# Antibody mutations at a charged strand surface of a DUF11 protein

This site asks a binder to satisfy opposite charges while covering a surface of strands that mixes aromatic, aliphatic and polar side chains. Covering a charged group costs it water, so the binder generally has to supply a partner in return. The target is the DUF11 domain-containing protein of Hexamita inflata, and the binder is an antibody Fv. All structures and outcomes here come from computation, with none measured in an experiment.

Target sequence: MMKTSKRADEGTELDLSGRNLVNLQQQFGKLVFTFRLSISDNPLLSLDGIQVLTNLTHLNVSRTLISDFAPIQLLIQMKSITAQNCQISDLQHLQNLSNLTHLYLDSNRITDSQQLLFVKNLKRLELFWIMNNPICCETNFEAVLKENCSQVKNLNKKVVKVEAKNDNIRVSKK

Starting design: VH: QVQLKQSGPGLVQPSQSLSITCTVSGFSLTTKGVHWVRQSPGKGLEWLGVIEDNGYENYNTPFTSRLSINKDNSKSQVFFKMNSLQSNDTAIYYCARGTSISSYALDYWGQGTLVTVSA VL: DILLTQSPVILSVSPGERVSFSCRASQSVGNELHWYQQRTNGSPRLLIKYANIRLDGIPSRFSGSGSGTDFTLSINSVESEDIADYYCQQEKDFKATFGAGTKLELK

A model of the two together, with the target as the first chain:
Amino acid sequence: MMKTSKRADEGTELDLSGRNLVNLQQQFGKLVFTFRLSISDNPLLSLDGIQVLTNLTHLNVSRTLISDFAPIQLLIQMKSITAQNCQISDLQHLQNLSNLTHLYLDSNRITDSQQLLFVKNLKRLELFWIMNNPICCETNFEAVLKENCSQVKNLNKKVVKVEAKNDNIRVSKK
Amino acid sequence: QVQLKQSGPGLVQPSQSLSITCTVSGFSLTTKGVHWVRQSPGKGLEWLGVIEDNGYENYNTPFTSRLSINKDNSKSQVFFKMNSLQSNDTAIYYCARGTSISSYALDYWGQGTLVTVSA
Amino acid sequence: DILLTQSPVILSVSPGERVSFSCRASQSVGNELHWYQQRTNGSPRLLIKYANIRLDGIPSRFSGSGSGTDFTLSINSVESEDIADYYCQQEKDFKATFGAGTKLELK
């Protein structure tokens, strides 16, 4: 009796980081009630198998090899996604995660500014970091980011002003 | 075994700065956030802020102008600095670990650092 | 800020009795409510997370219930080692607040 109760917290908050996981098959069969998951630091190419975690609100997939978020597109309770140092290039599957408040995408493969359209309508988004992506090398990147993510209070660690554009002339960090 | 060890007690003059180092073991700062909480007779337990595994810093509103939290992942150290202390900042200051990503349930706590701000 | 009101301020009981600690939030926090024990001269110790999930190593006589605004911590048979202060804490919207605590003492 006591032994079954001491495992209760493994079903709700799960840390599978650094386990040399190459896929998620058979990782979640009995753990469907998890709402906070870290699978960071694994050589995962895909999040396939994660779909069973319908209560998931917080996900860390940093330092994996995933390239998109297709497997999580129906996990509508998601509030926070940390996906730094992955292979992400496609954000389309985030567009319906309307409860998302925190999104960390630093050090990925996002190149096309049209990808920002998939974040534009996330009305609850408060923090969005996308530093060190190919999209950041465009000369108008900061203006395009502000235009498409005007609802976000913390863009790339900077507080967004509500004034007219060009008020936020920034000193380059060199 | 998870441990958080804090630097020792402090006496601080009014308007000066407080610095506390929290050295962690049994887990990596790249996998869990470290929070700061203080406890005083007048205000009880008061959450001050967090530095998360990925470096995100979140501060309680009254402290945003004078509190900074930093870390060195390779040294397993978290650094707390609060400026402009006054007598009502006298408290026991704790560092504590969040149970999982972005969790504010604090499963392991440091021993506490008593900070006295002279009147 | 979300206020957490704990009642009563002091609970005086005999060993073996059942006790309940109340925590009421000024607005709904869902299940994001945690309970701590703090013995004299000790650091807080997490007992229950997310309203009803007992941490490893916490005796089974401790249990939590409730959701939304009304939460209860229970000890079904108080032992002398349970003499401590008990606090609730919420984490809604990435901001934590604590209740003022309930002191448990033996008669």
């Amino acid at each position: 009796m006591m032994k079954t109760s001491k495992r209760a917290d493994e079903g709700t908050e799960l840390d599978l980081s650094g386990r040399n996981l190459v896929n998620l098959q058979q990782q979640f069969g009995k753990l469907v009630f998890t709402f906070r998951l870290s699978i960071s630091d694994n050589p995962l190419l895909s999040l396939d198998g994660i779909q069973v975690l319908t209560n998931l609100t917080h996900l860390n997939v940093s330092r994996t090899l995933i390239s998109d978020f297709a497997p999580i597109q129906l996990l509508i309770q998601m509030k926070s996604i940390t996906a730094q140092n992955c292979q992400i290039s496609d954000l389309q599957h985030l567009q319906n995660l309307s409860n998302l408040t925190h999104l960390y995408l630093d050090s990925n493969r996002i190149t096309d500014s049209q990808q920002l359209l998939f974040v534009k309508n996330l009305k609850r988004l408060e923090l969005f970091w996308i530093m060190n992506n190919p999209i950041c090398c465009e000369t108008n990147f900061e203006a395009v980011l502000k235009e498409n993510c005007s609802q976000v209070k913390n863009l790339n660690k900077k507080v967004v002003k509500v004034e007219a554009k060009n008020d936020n002339i920034r000193v380059s960090k060199k | 075994q998870v441990q958080l060890k804090q630097s020792g007690p402090g006496l601080v003059q009014p308007s000066q700065s407080l610095s506390i180092t929290c050295t962690v073991s049994g887990f990596s700062l790249t996998t869990k956030g470290v929070h700061w909480v203080r406890q005083s007779p007048g205000k009880g337990l008061e959450w001050l802020g967090v530095i998360e595994d990925n470096g995100y810093e979140n501060y309680n509103t009254p402290f945003t102008s004078r509190l900074s939290i930093n870390k060195d992942n390779s040294k397993s150290q978290v650094f707390f600095k609060m400026n402009s202390l006054q007598s009502n900042d006298t408290a026991i200051y704790y560092c504590a670990r969040g149970t999982s990503i972005s969790s504010y349930a604090l499963d392991y706590w440091g021993q506490g650092t008593l900070v006295t701000v002279s009147a | 800020d979300i206020l957490l009101t704990q009642s009563p301020v002091i609970l005086s009981v005999s060993p073996g009795e059942r006790v309940s600690f109340s925590c009421r939030a000024s607005q709904s926090v869902g299940n994001e409510l945690h309970w701590y024990q703090q013995r004299t001269n000790g650091s807080p110790r997490l007992l229950i997370k997310y309203a009803n999930i007992r941490l490893d190593g916490i005796p089974s006589r401790f249990s939590g219930s409730g959701s939304g605004t009304d939460f209860t911590l229970s000890i079904n048979s108080v032992e002398s080692e349970d003499i401590a202060d008990y606090y609730c804490q919420q984490e809604k919207d990435f901001k934590a607040t604590f209740g003022a605590g309930t002191k448990l003492e033996l008669k």

Numbering is sequential along each chain and follows no antibody scheme. Binder residues carry VH or VL, and residues without a chain label belong to the target.

In the starting model, VH T99 and VH S100 hydrogen-bond to E13, while VL K49 forms salt bridges with D9 and E13. R36 has a salt bridge with VL E91 and backbone hydrogen bonds from VH I101 and VH S102. VL Y50 bonds to both E13 and R36, and VH Y56 lies against H102, Y104, L127 and W129. Each design is built on and compared with the incumbent, the best design so far.

## VH T99D and VL L55N

Together, VH T99D and VL L55N are predicted to be very harmful. The threonine hydrogen-bonds to E13, while the leucine has no stable contact. Aspartate beside E13 suggests charge repulsion, but the design has no reliable pose and neither mutation is tested alone.

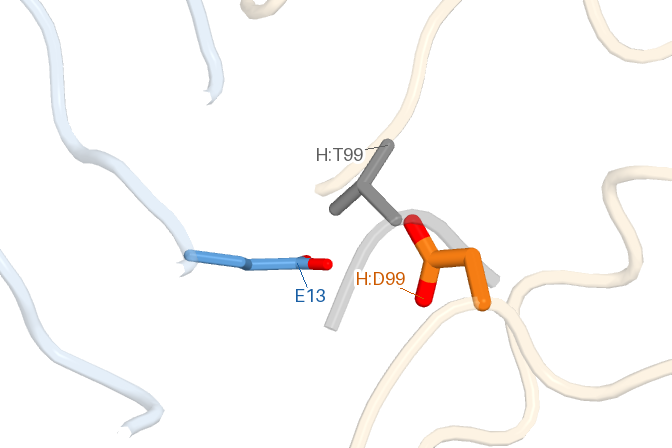
VH T99D near target E13, with the old side chain in gray, the new one in orange and the target in blue. Only one of the repeated predictions is pictured each time, with dashes for its possible hydrogen bonds; the text counts only contacts that most of the models share.

## VH Y56W and VH S100D

Combining VH Y56W with VH S100D is predicted to impair binding severely. Tryptophan may crowd the patch around Y104 and W129, and aspartate replaces a hydrogen-bond partner of E13 with a like charge. Without a trustworthy pose, both explanations remain guesses.

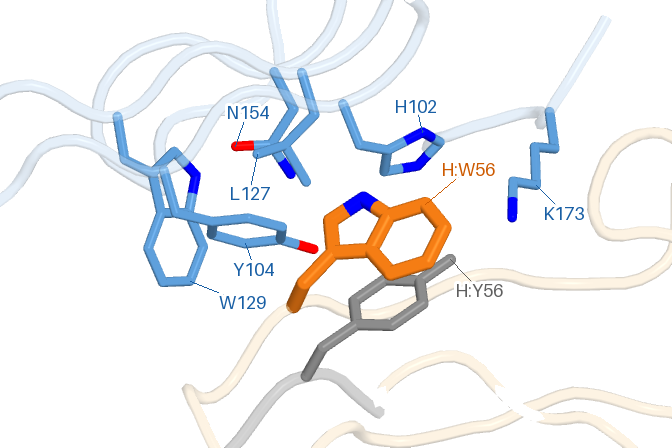
VH Y56W with target H102, Y104, L127 and W129.

## VH S102T

With VH S102T, the Fv is predicted to bind more weakly. Serine's backbone hydrogen bond to R36 disappears, and threonine only grazes R36, H58 and S80. Packing of VH S100 against E13 and VL I53 against D9 also goes. Branching close to the backbone may disturb the loop's fit.

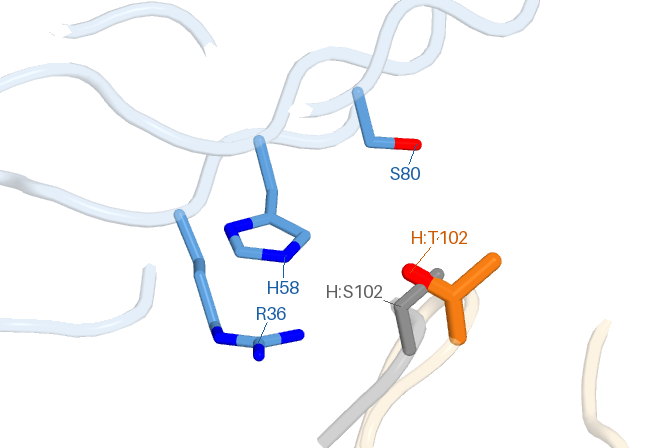
VH S102T with target R36, H58 and S80.

## VH D53G and VL F94M

Much weaker binding is predicted for VH D53G with VL F94M. In the incumbent, the aspartate just reaches N60 and the phenylalanine rests on H102. Glycine may loosen its loop and methionine gives up a flat ring, but the new pose is too uncertain to support either explanation.

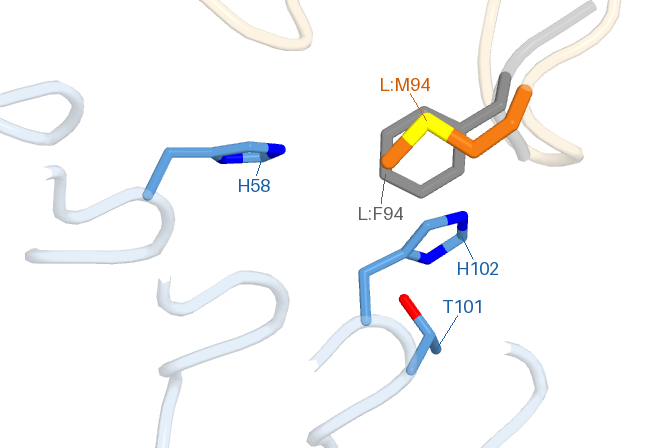
VL F94M with target H58, T101 and H102.

## VH N54D

VH N54D alone is predicted to be very harmful. The asparagine only brushes T82, Q84, Y104 and W129, so its contacts do not explain so large a loss, and the variant cannot be placed reliably. A charge may be costly beside these uncharged residues.

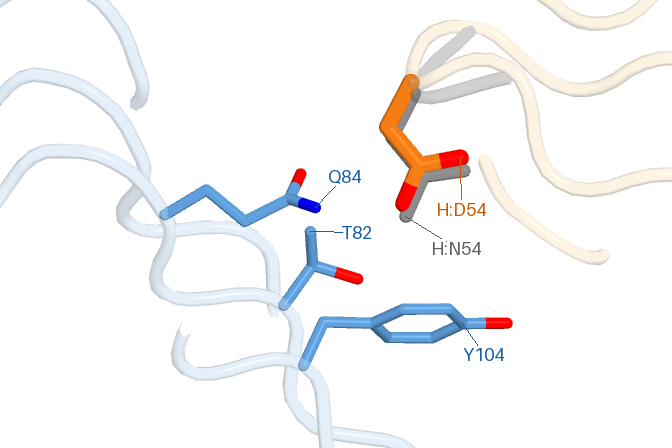
VH N54D laid onto the earlier design's pose, with target T82, Q84 and Y104.

## VH S103Q and VL Y50M

The pairing of VH S103Q and VL Y50M is predicted to impair binding greatly. The serine makes only glancing contact, whereas the tyrosine hydrogen-bonds to E13 and R36 and lies against both and F35. Losing its ring and hydroxyl is a plausible cause, although the mutations are not separated and no dependable pose emerges.

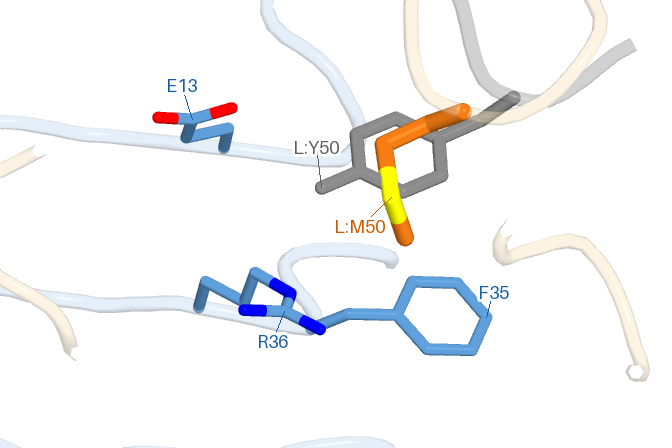
VL Y50M with target E13, F35 and R36.

## VH Y56G and VH S102Y

A design with VH Y56G and VH S102Y is predicted to bind far more weakly. Glycine removes the ring covering the W129 patch, while tyrosine adds bulk where serine's backbone bonds to R36. Either could be responsible, and the resulting pose is unresolved.

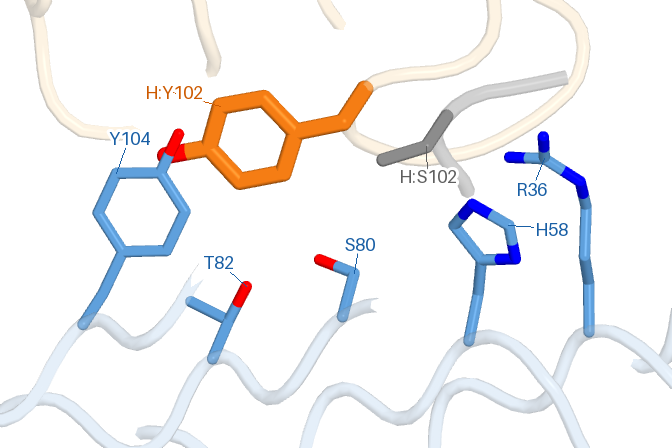
VH S102Y with target R36, H58, S80, T82 and Y104.

## VH I101F

VH I101F is predicted to improve binding and becomes the incumbent. Phenylalanine keeps isoleucine's packing against H58, L59 and N60 and extends it to L37 and S38. This broader cover of the strands appears to outweigh losing the position's backbone bond to R36 and the contacts of VH S100 with E13.

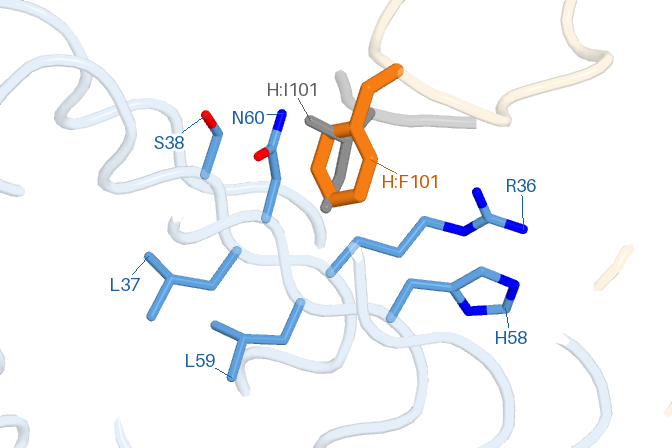
VH I101F with target R36, L37, S38, H58, L59 and N60.

## VH T99R

VH T99R is predicted to be harmless but no help, and it is not kept. Threonine now scarcely reaches E13, whereas arginine forms a salt bridge with D9. As the pose shifts, VL K49 gains packing against D9, but R36 loses a salt bridge with VL E32 and packing from VL Y50. The gains and losses seem to cancel.

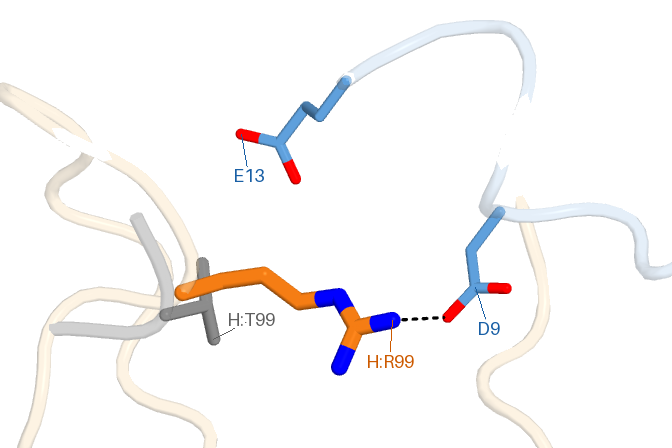
VH T99R with target D9 and E13.

## VH Y56P

Binding is predicted to weaken with VH Y56P. Tyrosine spans H102, Y104, L127 and W129, but proline reaches only W129. The Fv moves, gaining VH S100 packing against E13 and a VL K49 salt bridge with D9, while VL D93 approaches the like-charged E126. Lost aromatic cover probably contributes, and repulsion may add to it.

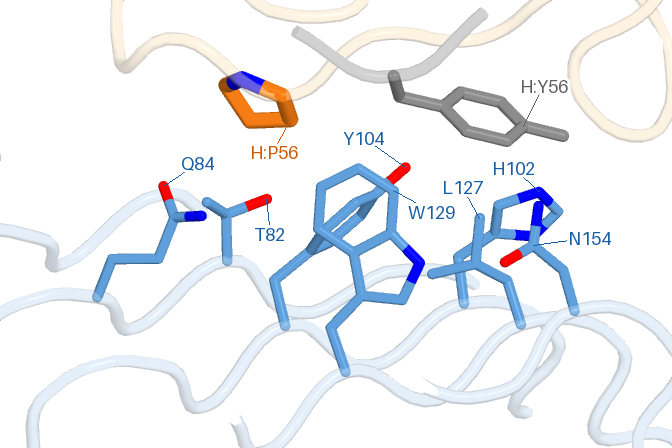
VH Y56P with target H102, Y104, L127 and W129.

## VH E52W and VL I53Q

VH E52W with VL I53Q is predicted to be strongly harmful. Neither residue at VH 52 holds a stable contact. Glutamine keeps isoleucine's packing against D9 and adds a hydrogen bond to T12, and VH S100 regains its bond to E13. However, the altered pose takes VH Y56 off H102 and VL F94 off H58, which may cost more than the new bonds return.

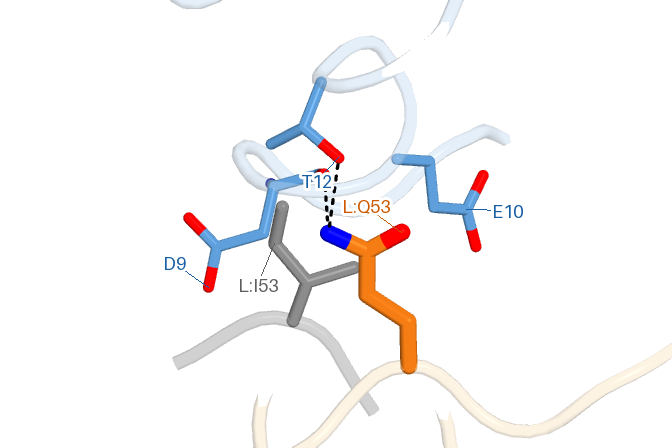
VL I53Q with target D9, E10 and T12.

## VL E91Y and VL F94A

Introducing VL E91Y and VL F94A is predicted to impair binding sharply. Glutamate's salt bridge with R36 and phenylalanine's packing against H58 and H102 vanish, and neither replacement makes a lasting contact. The shifted Fv finds polar contacts with R63, D15 and N60, but loses packing at L59 and F35 and the VH S102 backbone bond to R36. The new contacts apparently cannot compensate.

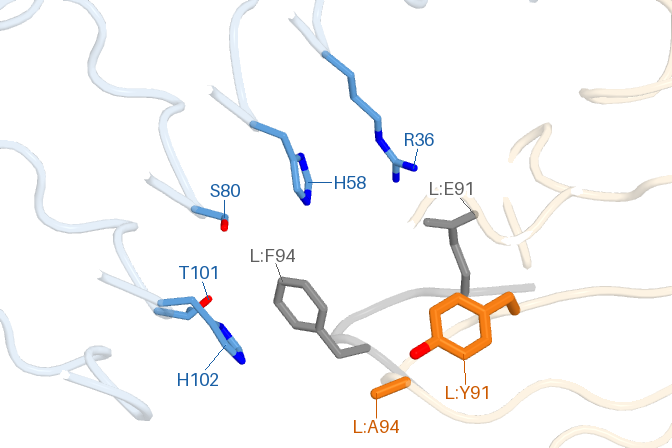
VL E91Y and VL F94A with target R36, H58, S80, T101 and H102.

## VH S102D and VL I53Q

VH S102D plus VL I53Q is predicted to be harmful. Aspartate retains the backbone bond to R36 and adds a hydrogen bond to S80. Glutamine trades isoleucine's contact with D9 for packing against G11 and a bond to its backbone. The pose moves and the salt bridge between VL E32 and R36 breaks, but these contacts do not clearly explain the decline.

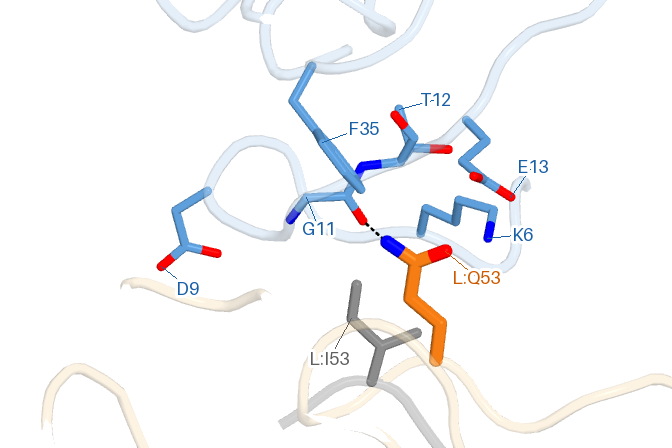
VL I53Q with target D9, G11, T12 and E13.

## VH E52M and VH S102Q

With VH E52M and VH S102Q, the Fv is predicted to bind more tightly, and both mutations enter the incumbent. Glutamine keeps the backbone bond to R36 and adds hydrogen bonds to S80 and T82, whose hydroxyls plausibly suit a long, neutral amide. VH 52 still has no stable contact, though removing its charge could matter, so neither mutation gets sole credit.

In the adjusted pose, VH S100 lies against E13, VH F101 lies against R36, and VL K49 pairs with D9. R36 loses its VL E32 salt bridge and its VL Y50 packing.

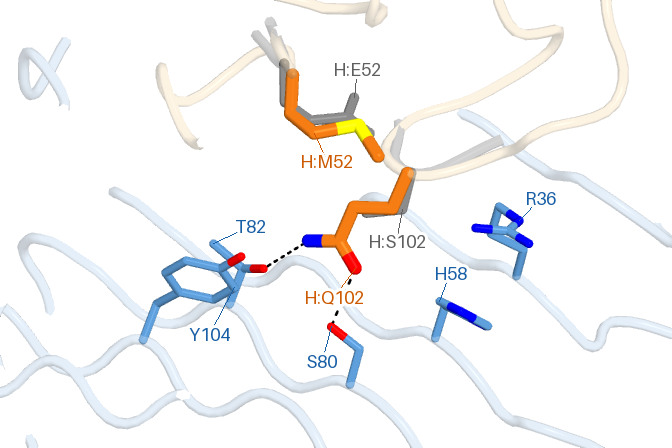
VH S102Q and VH E52M with target R36, H58, S80, T82 and Y104.

## VH G55I and VH S103Y

Adding VH G55I and VH S103Y is predicted to be very harmful. The glycine has no stable contact and the serine only skims E13 and R36, so lost contacts explain little. Larger side chains may distort the loops, but there is no reliable pose to check.

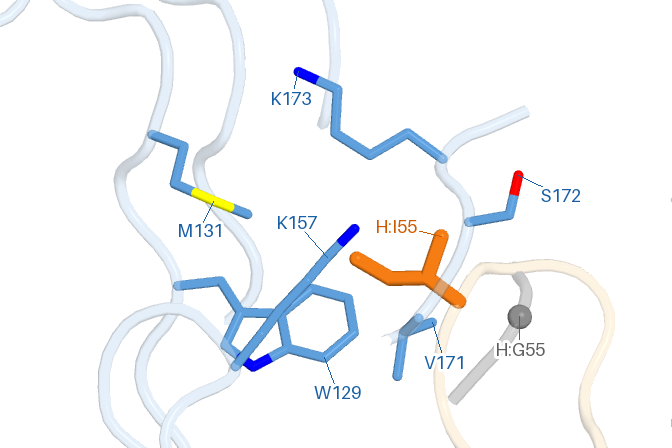
VH G55I laid onto the earlier design's pose, with target W129, M131, K157 and K173.

## VH T30Y and VL R54L

VH T30Y and VL R54L are predicted to leave binding about unchanged, so the incumbent stays. VH 30 has no stable contact before or after. Arginine rests on S5, whereas leucine only brushes S5, K6 and A8. The pose shifts, dropping VH S100 packing against E13 and the VL K49 salt bridge with D9 at little apparent cost.

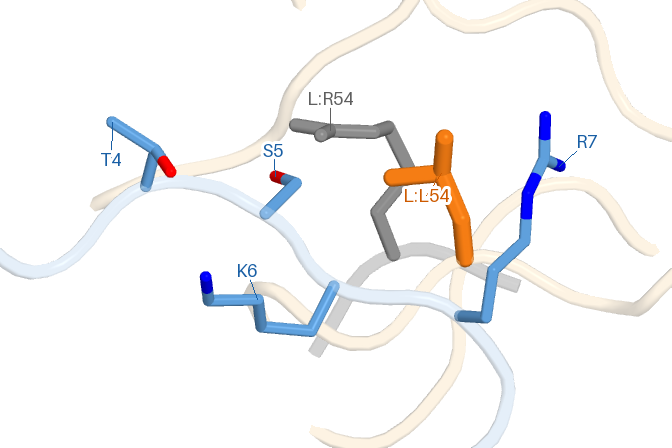
VL R54L with target T4, S5, K6 and R7.

## The design with VH E52M, VH I101F and VH S102Q

The best design overall carries VH E52M, VH I101F and VH S102Q. It is predicted to bind far more tightly than the start, with moderate confidence in the modelled interface.

Final design: VH: QVQLKQSGPGLVQPSQSLSITCTVSGFSLTTKGVHWVRQSPGKGLEWLGVIMDNGYENYNTPFTSRLSINKDNSKSQVFFKMNSLQSNDTAIYYCARGTSFQSYALDYWGQGTLVTVSA VL: DILLTQSPVILSVSPGERVSFSCRASQSVGNELHWYQQRTNGSPRLLIKYANIRLDGIPSRFSGSGSGTDFTLSINSVESEDIADYYCQQEKDFKATFGAGTKLELK

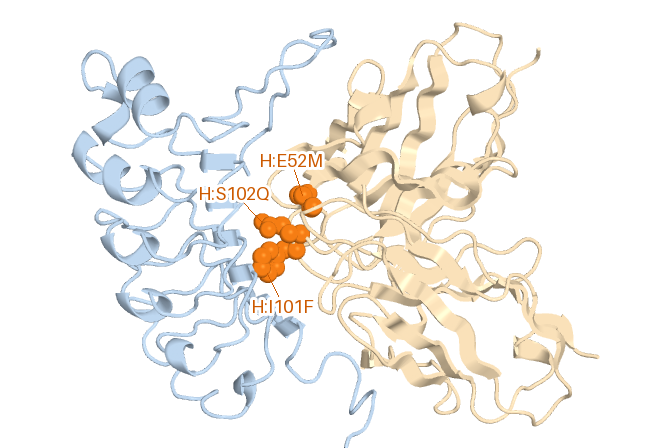
The whole final complex, with the target in pale blue, the binder in pale orange and side chains that differ from the start as orange spheres.

## What this target wants

The predictions favor aromatic cover of the strands: phenylalanine at VH 101 over L37, S38 and H58 to N60, and tyrosine at VH 56 over the W129 patch. They also favor glutamine at VH 102 to reach S80 and T82, tested only alongside methionine at VH 52. Paired mutations suggest, less directly, keeping VL F94 against H102, VL Y50 between E13 and R36, and the acid of VL E91 opposite R36. VL K49 and VL E32, never mutated, supply countercharges for D9 and E13 and for K79, respectively.

The predictions argue against aspartate at VH 54, proline at VH 56 and threonine at VH 102. More tentatively, they disfavor acids facing E13 at VH 99 or VH 100, and added bulk at VH 55 or VH 103. An extra hydrogen bond or salt bridge is no guarantee of a predicted gain, especially when existing aromatic packing is lost along the way.